# Designing a nanobody against ribosomal protein bS6

The target is small ribosomal subunit protein bS6 from Chloroflexota.

Target sequence: MAYELMYVVRPTVDEQTLASINEKVEKFITSAGGEVVKRDDWGKRRLAYPIAKFTEGFYAVLTFNFSPTAVRDLERALKLTEQVLRFIVVRLEDA

Starting nanobody, numbered sequentially along the chain: EVQLVESGGGVVQPGGSLRLSCVASRIRVSKRRMAWYRQTPGNQRDWLATIFVSGIIFYADSVKGRFTVSRDNAKNTVYLQMNSLRPEDTALYYCRDETYDYWGQGTLVTVSS

Co-folded model of the target and the binder:
């Protein structure tokens, strides 16, 4: 099953911390047997509404193959990642 | 197979408005990352805007505030509303499924007096 994950990281993290968080997020997917197909970094962008008093954040979007049964665990792992302000996981249609 | 068909291009005066449409077949636009690009002769295609599956929309700085993306899931269509058009907006406009990298054939917009 193909999925899209969009996640937003606190704008206050430095470049090294951002890289570490990005690697950790990808590891949530790969360690559960998923495969990251595409990664798009969108940089710092405004939020539609403030989250934890932040008005912007670092956006990244992943396209990945994943088991539907593992999605809830992925979402739980993302919720526990403090510097991730927001995430959305959606299932894609096939090509 | 998958087809994206743009329409709504034409000739318009500076300051005018146009709405472009991108009708998709064999995919659901609500389940794909959809984008608009434009191309002038001799240049690479320039990214304009992306609407994500979530409904979040990002715009290039050059069009922010003038262009608006929307989608109509019932018609399986993505729109680009272009306001306050300028001669430099003259280009071939493309719709793209960024999830799986499908492109439309483009629709020509000409802004001139």
């Amino acid at each position: 099953m193909a999925y899209e994950l969009m996640y937003v990281v606190r704008p206050t993290v430095d470049e090294q911390t951002l890289a570490s968080i990005n690697e950790k997020v990808e590891k949530f997917i790969t360690s559960a047997g998923g495969e990251v197909v595409k990664r798009d970094d969108w940089g710092k962008r405004r939020l539609a509404y403030p989250i934890a008093k932040f008005t912007e954040g670092f956006y990244a979007v992943l396209t990945f193959n994943f088991s539907p049964t593992a999605v809830r665990d992925l979402e739980r792992a993302l919720k526990l990642t403090e510097q991730v302000l927001r995430f959305i996981v959606v299932r894609l249609e096939d090509a | 197979e998958v087809q994206l068909v743009e329409s709504g291009g034409g000739v318009v005066q500076p300051g005018g408005s146009l709405r472009l449409s991108c009708v998709a077949s064999r995919i659901r636009v609500s389940k794909r990352r959809m984008a608009w690009y434009r191309q002038t002769p001799g240049n690479q295609r320039d990214w304009l805007a992306t609407i994500f599956v979530s409904g979040i929309i990002f715009y290039a700085d050059s069009v922010k505030g003038r262009f608006t993306v929307s989608r109509d899931n019932a018609k399986n269509t993505v729109y680009l509303q272009m306001n306050s058009l300028r001669p430099e907006d003259t280009a071939l406009y493309y719709c793209r499924d960024e999830t799986y990298d499908y492109w439309g054939q483009g629709t020509l917009v000409t802004v001139s007096s």

All structures and binding outcomes here come from computed models of the complex, not from measurements.

## 1. Y102I

Mutating the starting nanobody's CDR3 with Y102I gives a comparable predicted binder. The tyrosine rests against target A95, whereas isoleucine finds no stable partner. That contact appears dispensable, and the starting design remains the template, the running best on which each candidate is built.

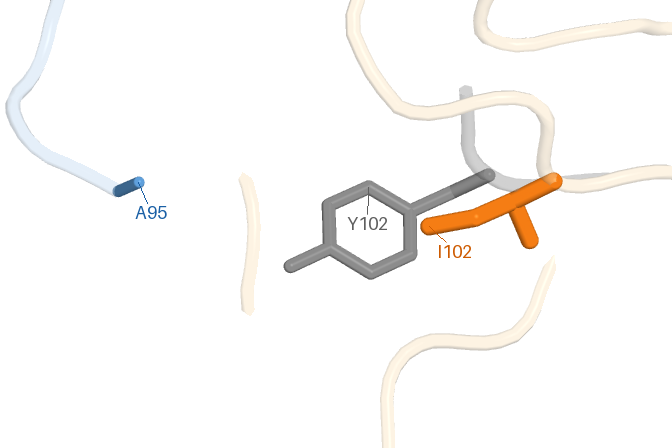
Y102I beside target A95, with the old side chain gray, the new one orange and the target blue. Dashes in these pictures mark polar contacts in a single prediction; some don't hold up in repeat predictions, and the text doesn't count them.

## 2. F52A

With F52A in CDR2, the candidate is a far poorer predicted binder. Phenylalanine covers target M6, W42 and V61, a hydrophobic patch on the strands. With alanine, the complex cannot be modelled reliably, plausibly because a methyl group is too small to fill this space. The template keeps F52.

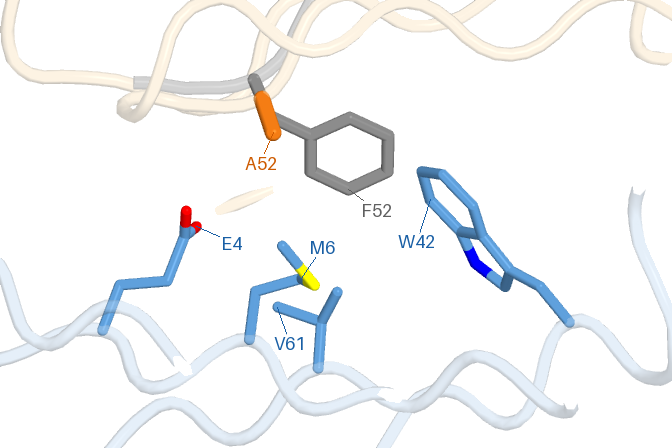
F52A with target E4, M6, W42 and V61.

## 3. K31S

The CDR1 mutation K31S yields a better predicted binder. Lysine lies against target E93. Serine keeps that contact, adds packing with target L92 and hydrogen-bonds to the E93 backbone. A short polar side chain may fit this stretch more closely, outweighing the lost contact between binder Y100 and target A95. This candidate becomes the template.

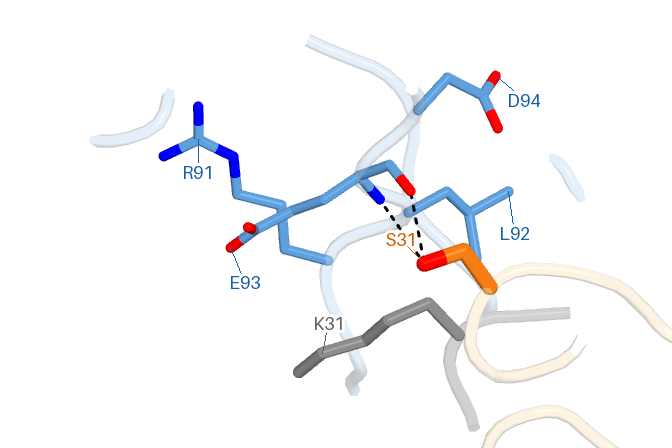
K31S with target R91, L92, E93 and D94.

## 4. E98Q

E98Q, in CDR3, makes a better predicted binder. Both residues hydrogen-bond through their backbone to target K38, so the direct contact does not explain the gain. Removing the negative charge may act through neighbors: binder R33 now packs against target E4 and is no longer close to the like-charged K38, while binder R28 reaches target A95. Q98 joins S31 in the template.

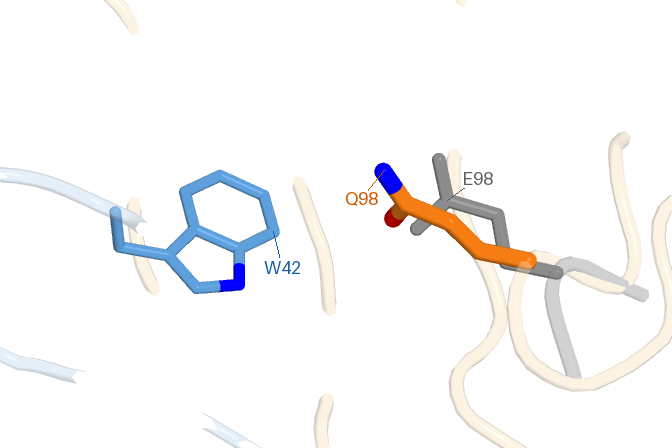
E98Q with target W42.

## 5. D101G

Introducing D101G in CDR3 produces a much poorer predicted binder. In this template, the aspartate forms a salt bridge with target K38, while glycine makes no lasting contact. Binder R33 also loses its packing against target E4. Although binder R96 is no longer near the like-charged K38, the missing bridge and perhaps a looser loop seem to matter more. D101 stays.

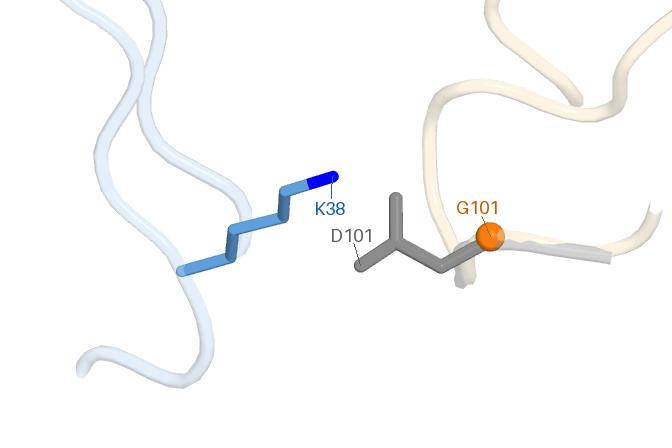
D101G with target K38.

## 6. T99V

The candidate carrying T99V in CDR3 is a poorer predicted binder. Threonine only grazes target E4, K38, T63 and L92. Valine settles against T63, but binder D101 loses its salt bridge to K38, and binder R33 its packing against E4. Replacing a hydroxyl with a methyl may disturb this largely polar neighborhood, and the mutation is dropped.

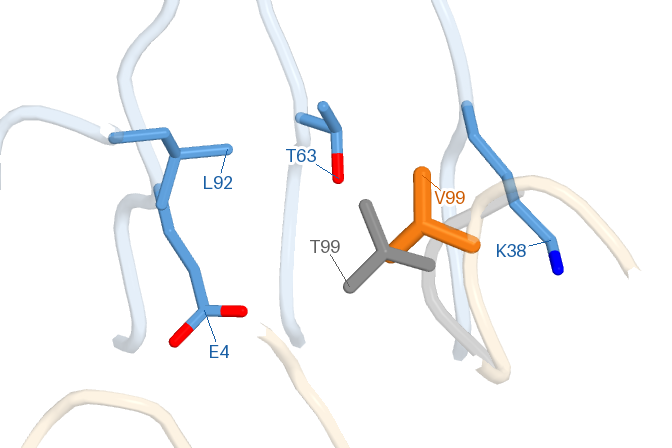
T99V with target E4, K38, T63 and L92.

## 7. S31P

S31P turns the template into a far poorer predicted binder. Proline still touches target E93, but loses serine's hydrogen bond to that backbone and its packing with target L92. Binder R33 also stops packing against target E4 and again sits near target K38. Proline cannot donate a hydrogen bond, and its ring may distort CDR1. Serine is retained.

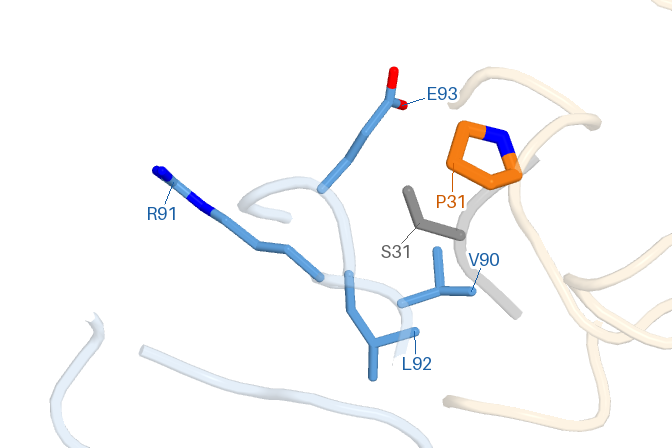
S31P with target V90, R91, L92 and E93.

## 8. I27K and F52I

Together, I27K in CDR1 and F52I in CDR2 give a far better predicted binder. Where I27 only brushes target A95, lysine hydrogen-bonds to its backbone. I52 gives up target W42 but still covers target M6 and V61, suggesting that it supplies the hydrophobic bulk alanine lacks.

New hydrogen bonds join the backbone of binder S54 to target E4, the backbone of binder Y59 to target R45, and binder Q98 to target D40. Meanwhile, binder R28, S31 and R33 lose packing with target A95, L92 and E4, respectively. Neither mutation is tested alone, so the gain belongs to the pair, and both enter the template.

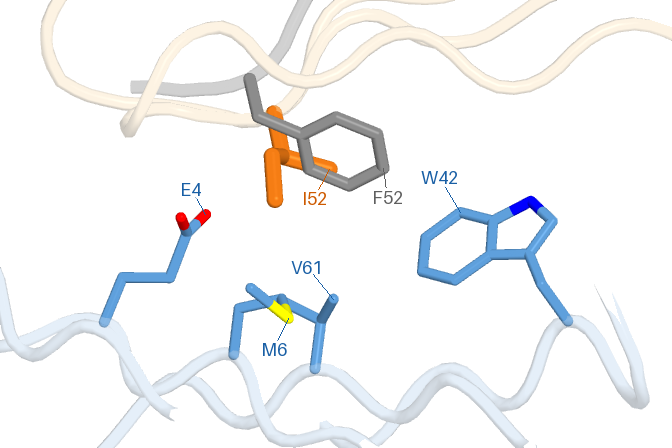
F52I with target E4, M6, W42 and V61.

## 9. S31K and T99K

Combining S31K with T99K results in a much poorer predicted binder. In the template, S31 now rests against target D94, and T99 against target T63. The candidate has no dependable binding geometry, so its contacts cannot be read. Long lysines may crowd the interface, and K99 could repel target K38, but their effects cannot be separated. Neither is kept.

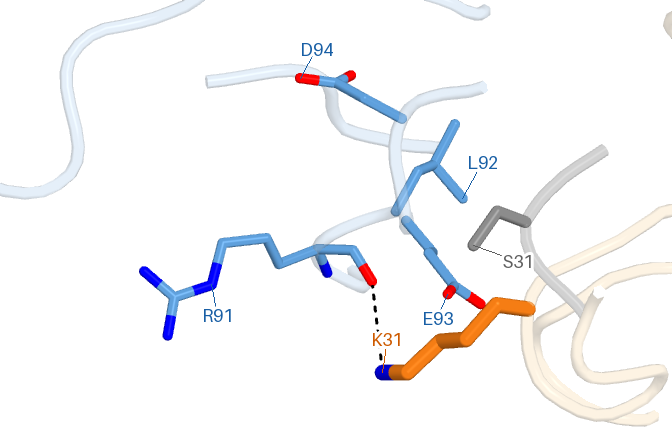
S31K, from the candidate with T99K, beside target R91, L92, E93 and D94.

## 10. S31K and Q98L

Paired with Q98L instead, S31K gives a far poorer predicted binder. Again, the nanobody's placement is uncertain. In the template, alongside the contact of S31 with target D94, Q98 touches target W42 and hydrogen-bonds to target D40 and, through its backbone, target K38. Leucine's side chain cannot bond to D40, but lysine has already fared worse than serine at position 31, so either mutation could contribute. The template stands.

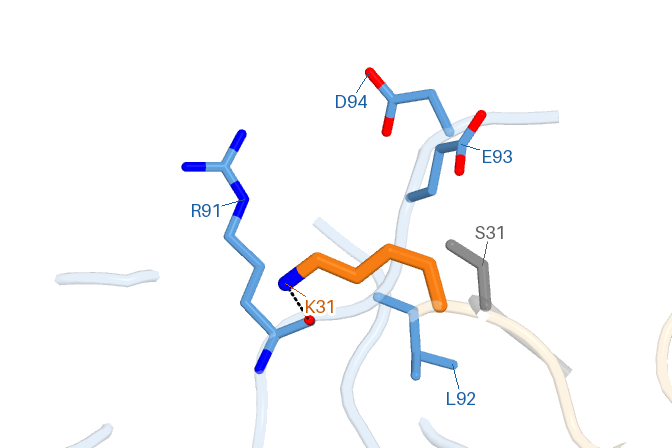
S31K, from the candidate with Q98L, beside target R91, L92, E93 and D94.

## 11. R33Y

R33Y in CDR1 leaves a much poorer predicted binder. Arginine forms salt bridges with target E4 and D40, packs against target V61 and hydrogen-bonds to target T63. Tyrosine engages only E4, through packing and a hydrogen bond.

Binder S54 and F58 gain contacts, but binder Q98 loses its backbone bond to target K38, and binder R28 its packing with target D94. A neutral ring apparently cannot replace a positive group between these acids, so R33 stays.

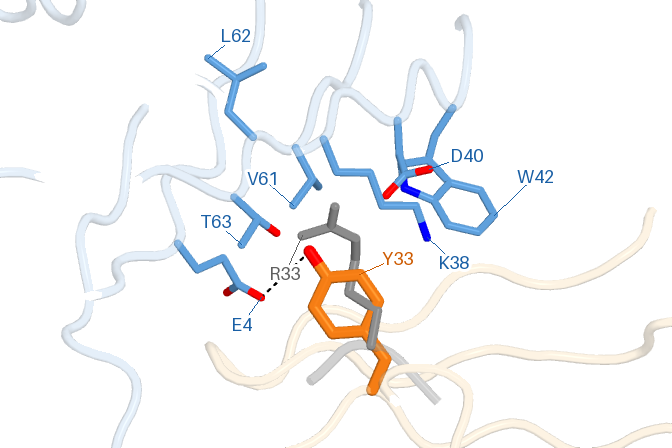
R33Y with target E4, K38, D40, W42, V61, L62 and T63.

## 12. R28I and Y100R

With R28I in CDR1 and Y100R in CDR3, the nanobody is a poorer predicted binder. R28 lies against target D94 and bonds to it through its own backbone, while Y100 skims target V37, T63 and L92. Neither replacement holds a steady contact, and binder K27 loses its bond to target A95. This suggests a looser hold on the target's C-terminal end. The pair is discarded.

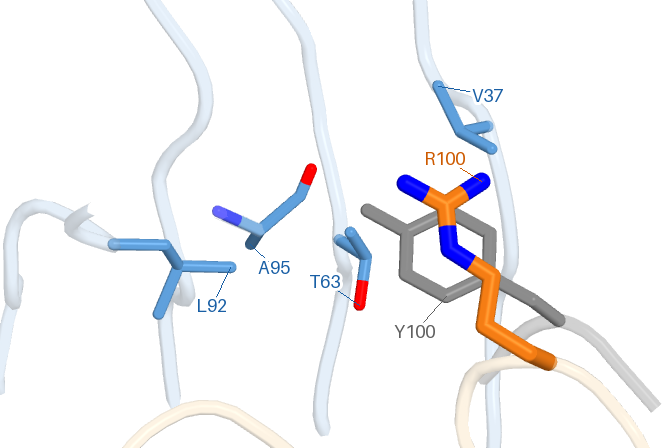
Y100R, from the candidate with R28I, beside target V37, T63, L92 and A95.

## 13. Y100R

On its own, Y100R makes a far poorer predicted binder than the template. Arginine trades tyrosine's glancing contacts for a hydrogen bond to the backbone of target A95. However, binder Q98 loses its bond to target D40, binder T99 leaves target T63, and binder R33 replaces R96 near the like-charged target K38.

The new bond may come at the cost of displacing CDR3. Since the preceding pair suffers less, R28I seems to soften the damage, for reasons the contacts leave unclear. Y100 is retained.

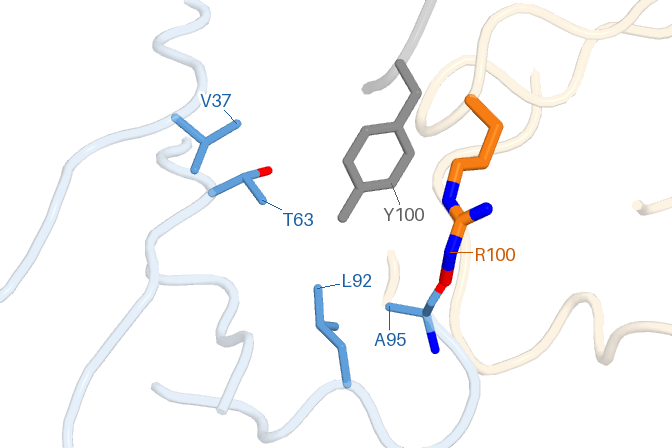
Y100R with target V37, T63, L92 and A95.

## 14. F58G

The CDR2 mutation F58G creates a much poorer predicted binder. Phenylalanine packs against the target's W42, R45 and Y59, whereas glycine scarcely reaches W42. Binder W47 also loses contact with W42, and binder Q98 its bond to target D40. The ring probably both covers this surface and steadies neighboring contacts. F58 stays.

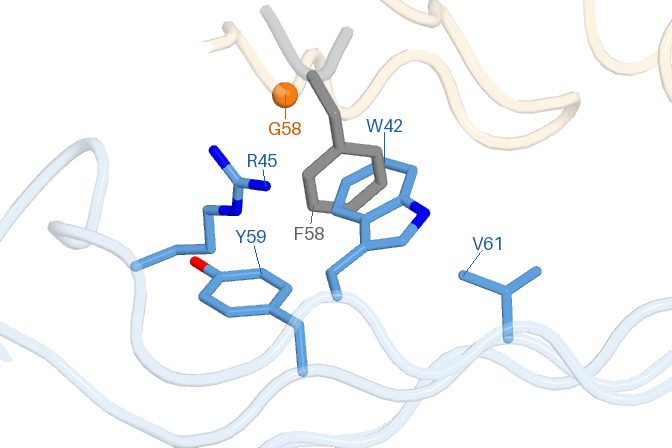
F58G with target W42, R45, Y59 and V61.

## 15. Y59F

Y59F in the binder's CDR2 gives an about equally good predicted binder. Either residue hydrogen-bonds to target R45 through its backbone, which likely explains why the hydroxyl is dispensable. Binder K27 gains a salt bridge to target D94, and binder Y100 touches target A95, without clear benefit. The template is unchanged.

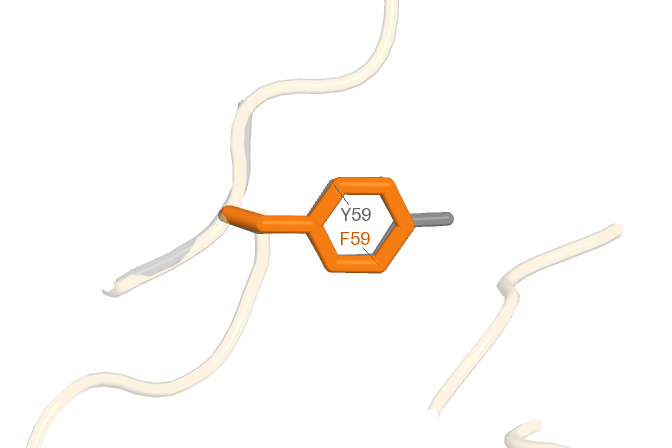
Y59F in the binder, with no target residue near enough to draw.

## 16. R33I

The R33I candidate is a far poorer predicted binder. Isoleucine makes only faint contact with target E4, D40 and T63, giving up arginine's salt bridges, hydrogen bond and packing against target V61. Binder Q98 and T99 also lose their contacts with D40 and T63, respectively. As with tyrosine, the likely problem is the loss of a long, positively charged side chain. The mutation is not adopted.

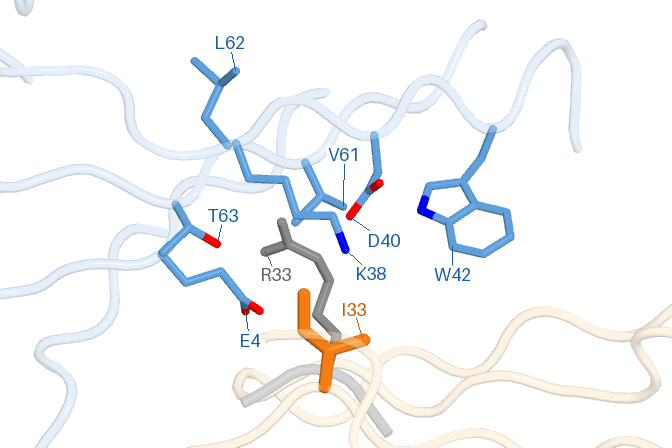
R33I with target E4, K38, D40, W42, V61, L62 and T63.

## What the predictions favor

The best design is candidate 8, which carries I27K, K31S, F52I and E98Q. It is a far better predicted binder than the starting nanobody, and its interface is modelled with confidence.

Final sequence: EVQLVESGGGVVQPGGSLRLSCVASRKRVSSRRMAWYRQTPGNQRDWLATIIVSGIIFYADSVKGRFTVSRDNAKNTVYLQMNSLRPEDTALYYCRDQTYDYWGQGTLVTVSS

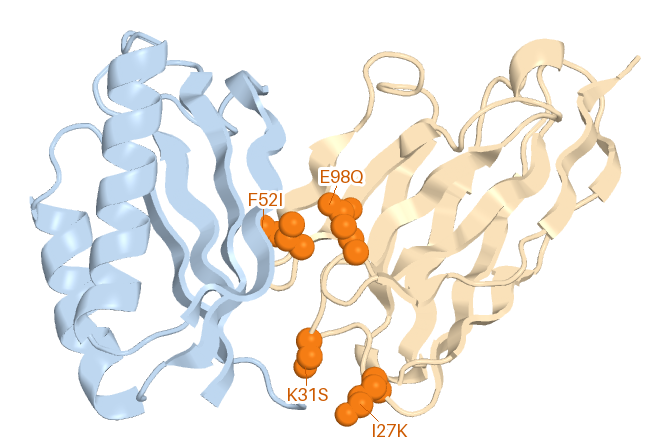
The final complex, with the target pale blue, the binder pale orange and side chains that differ from the start as orange spheres.

On the target's strands, the predictions favor hydrophobic cover beside a well-placed positive charge. Binder position 52 suits a bulky nonpolar residue over target M6 and V61, and position 58 an aromatic ring against target W42, R45 and Y59. Binder position 33 favors arginine, bridging target E4 and D40.

Around this core, the models prefer polar binder residues: a small serine at 31, glutamine at 98 near target D40 and, as tested together with I52, lysine at 27 reaching target A95. Binder positions 59 and 102 tolerate the substitutions tried.

The predictions disfavor stripping the binder's side chains at 52 or 58, neutralizing 33 or putting proline at 31. They also favor keeping T99, Y100 and D101 in CDR3, where each single mutation tried costs contacts elsewhere, even when it adds one of its own.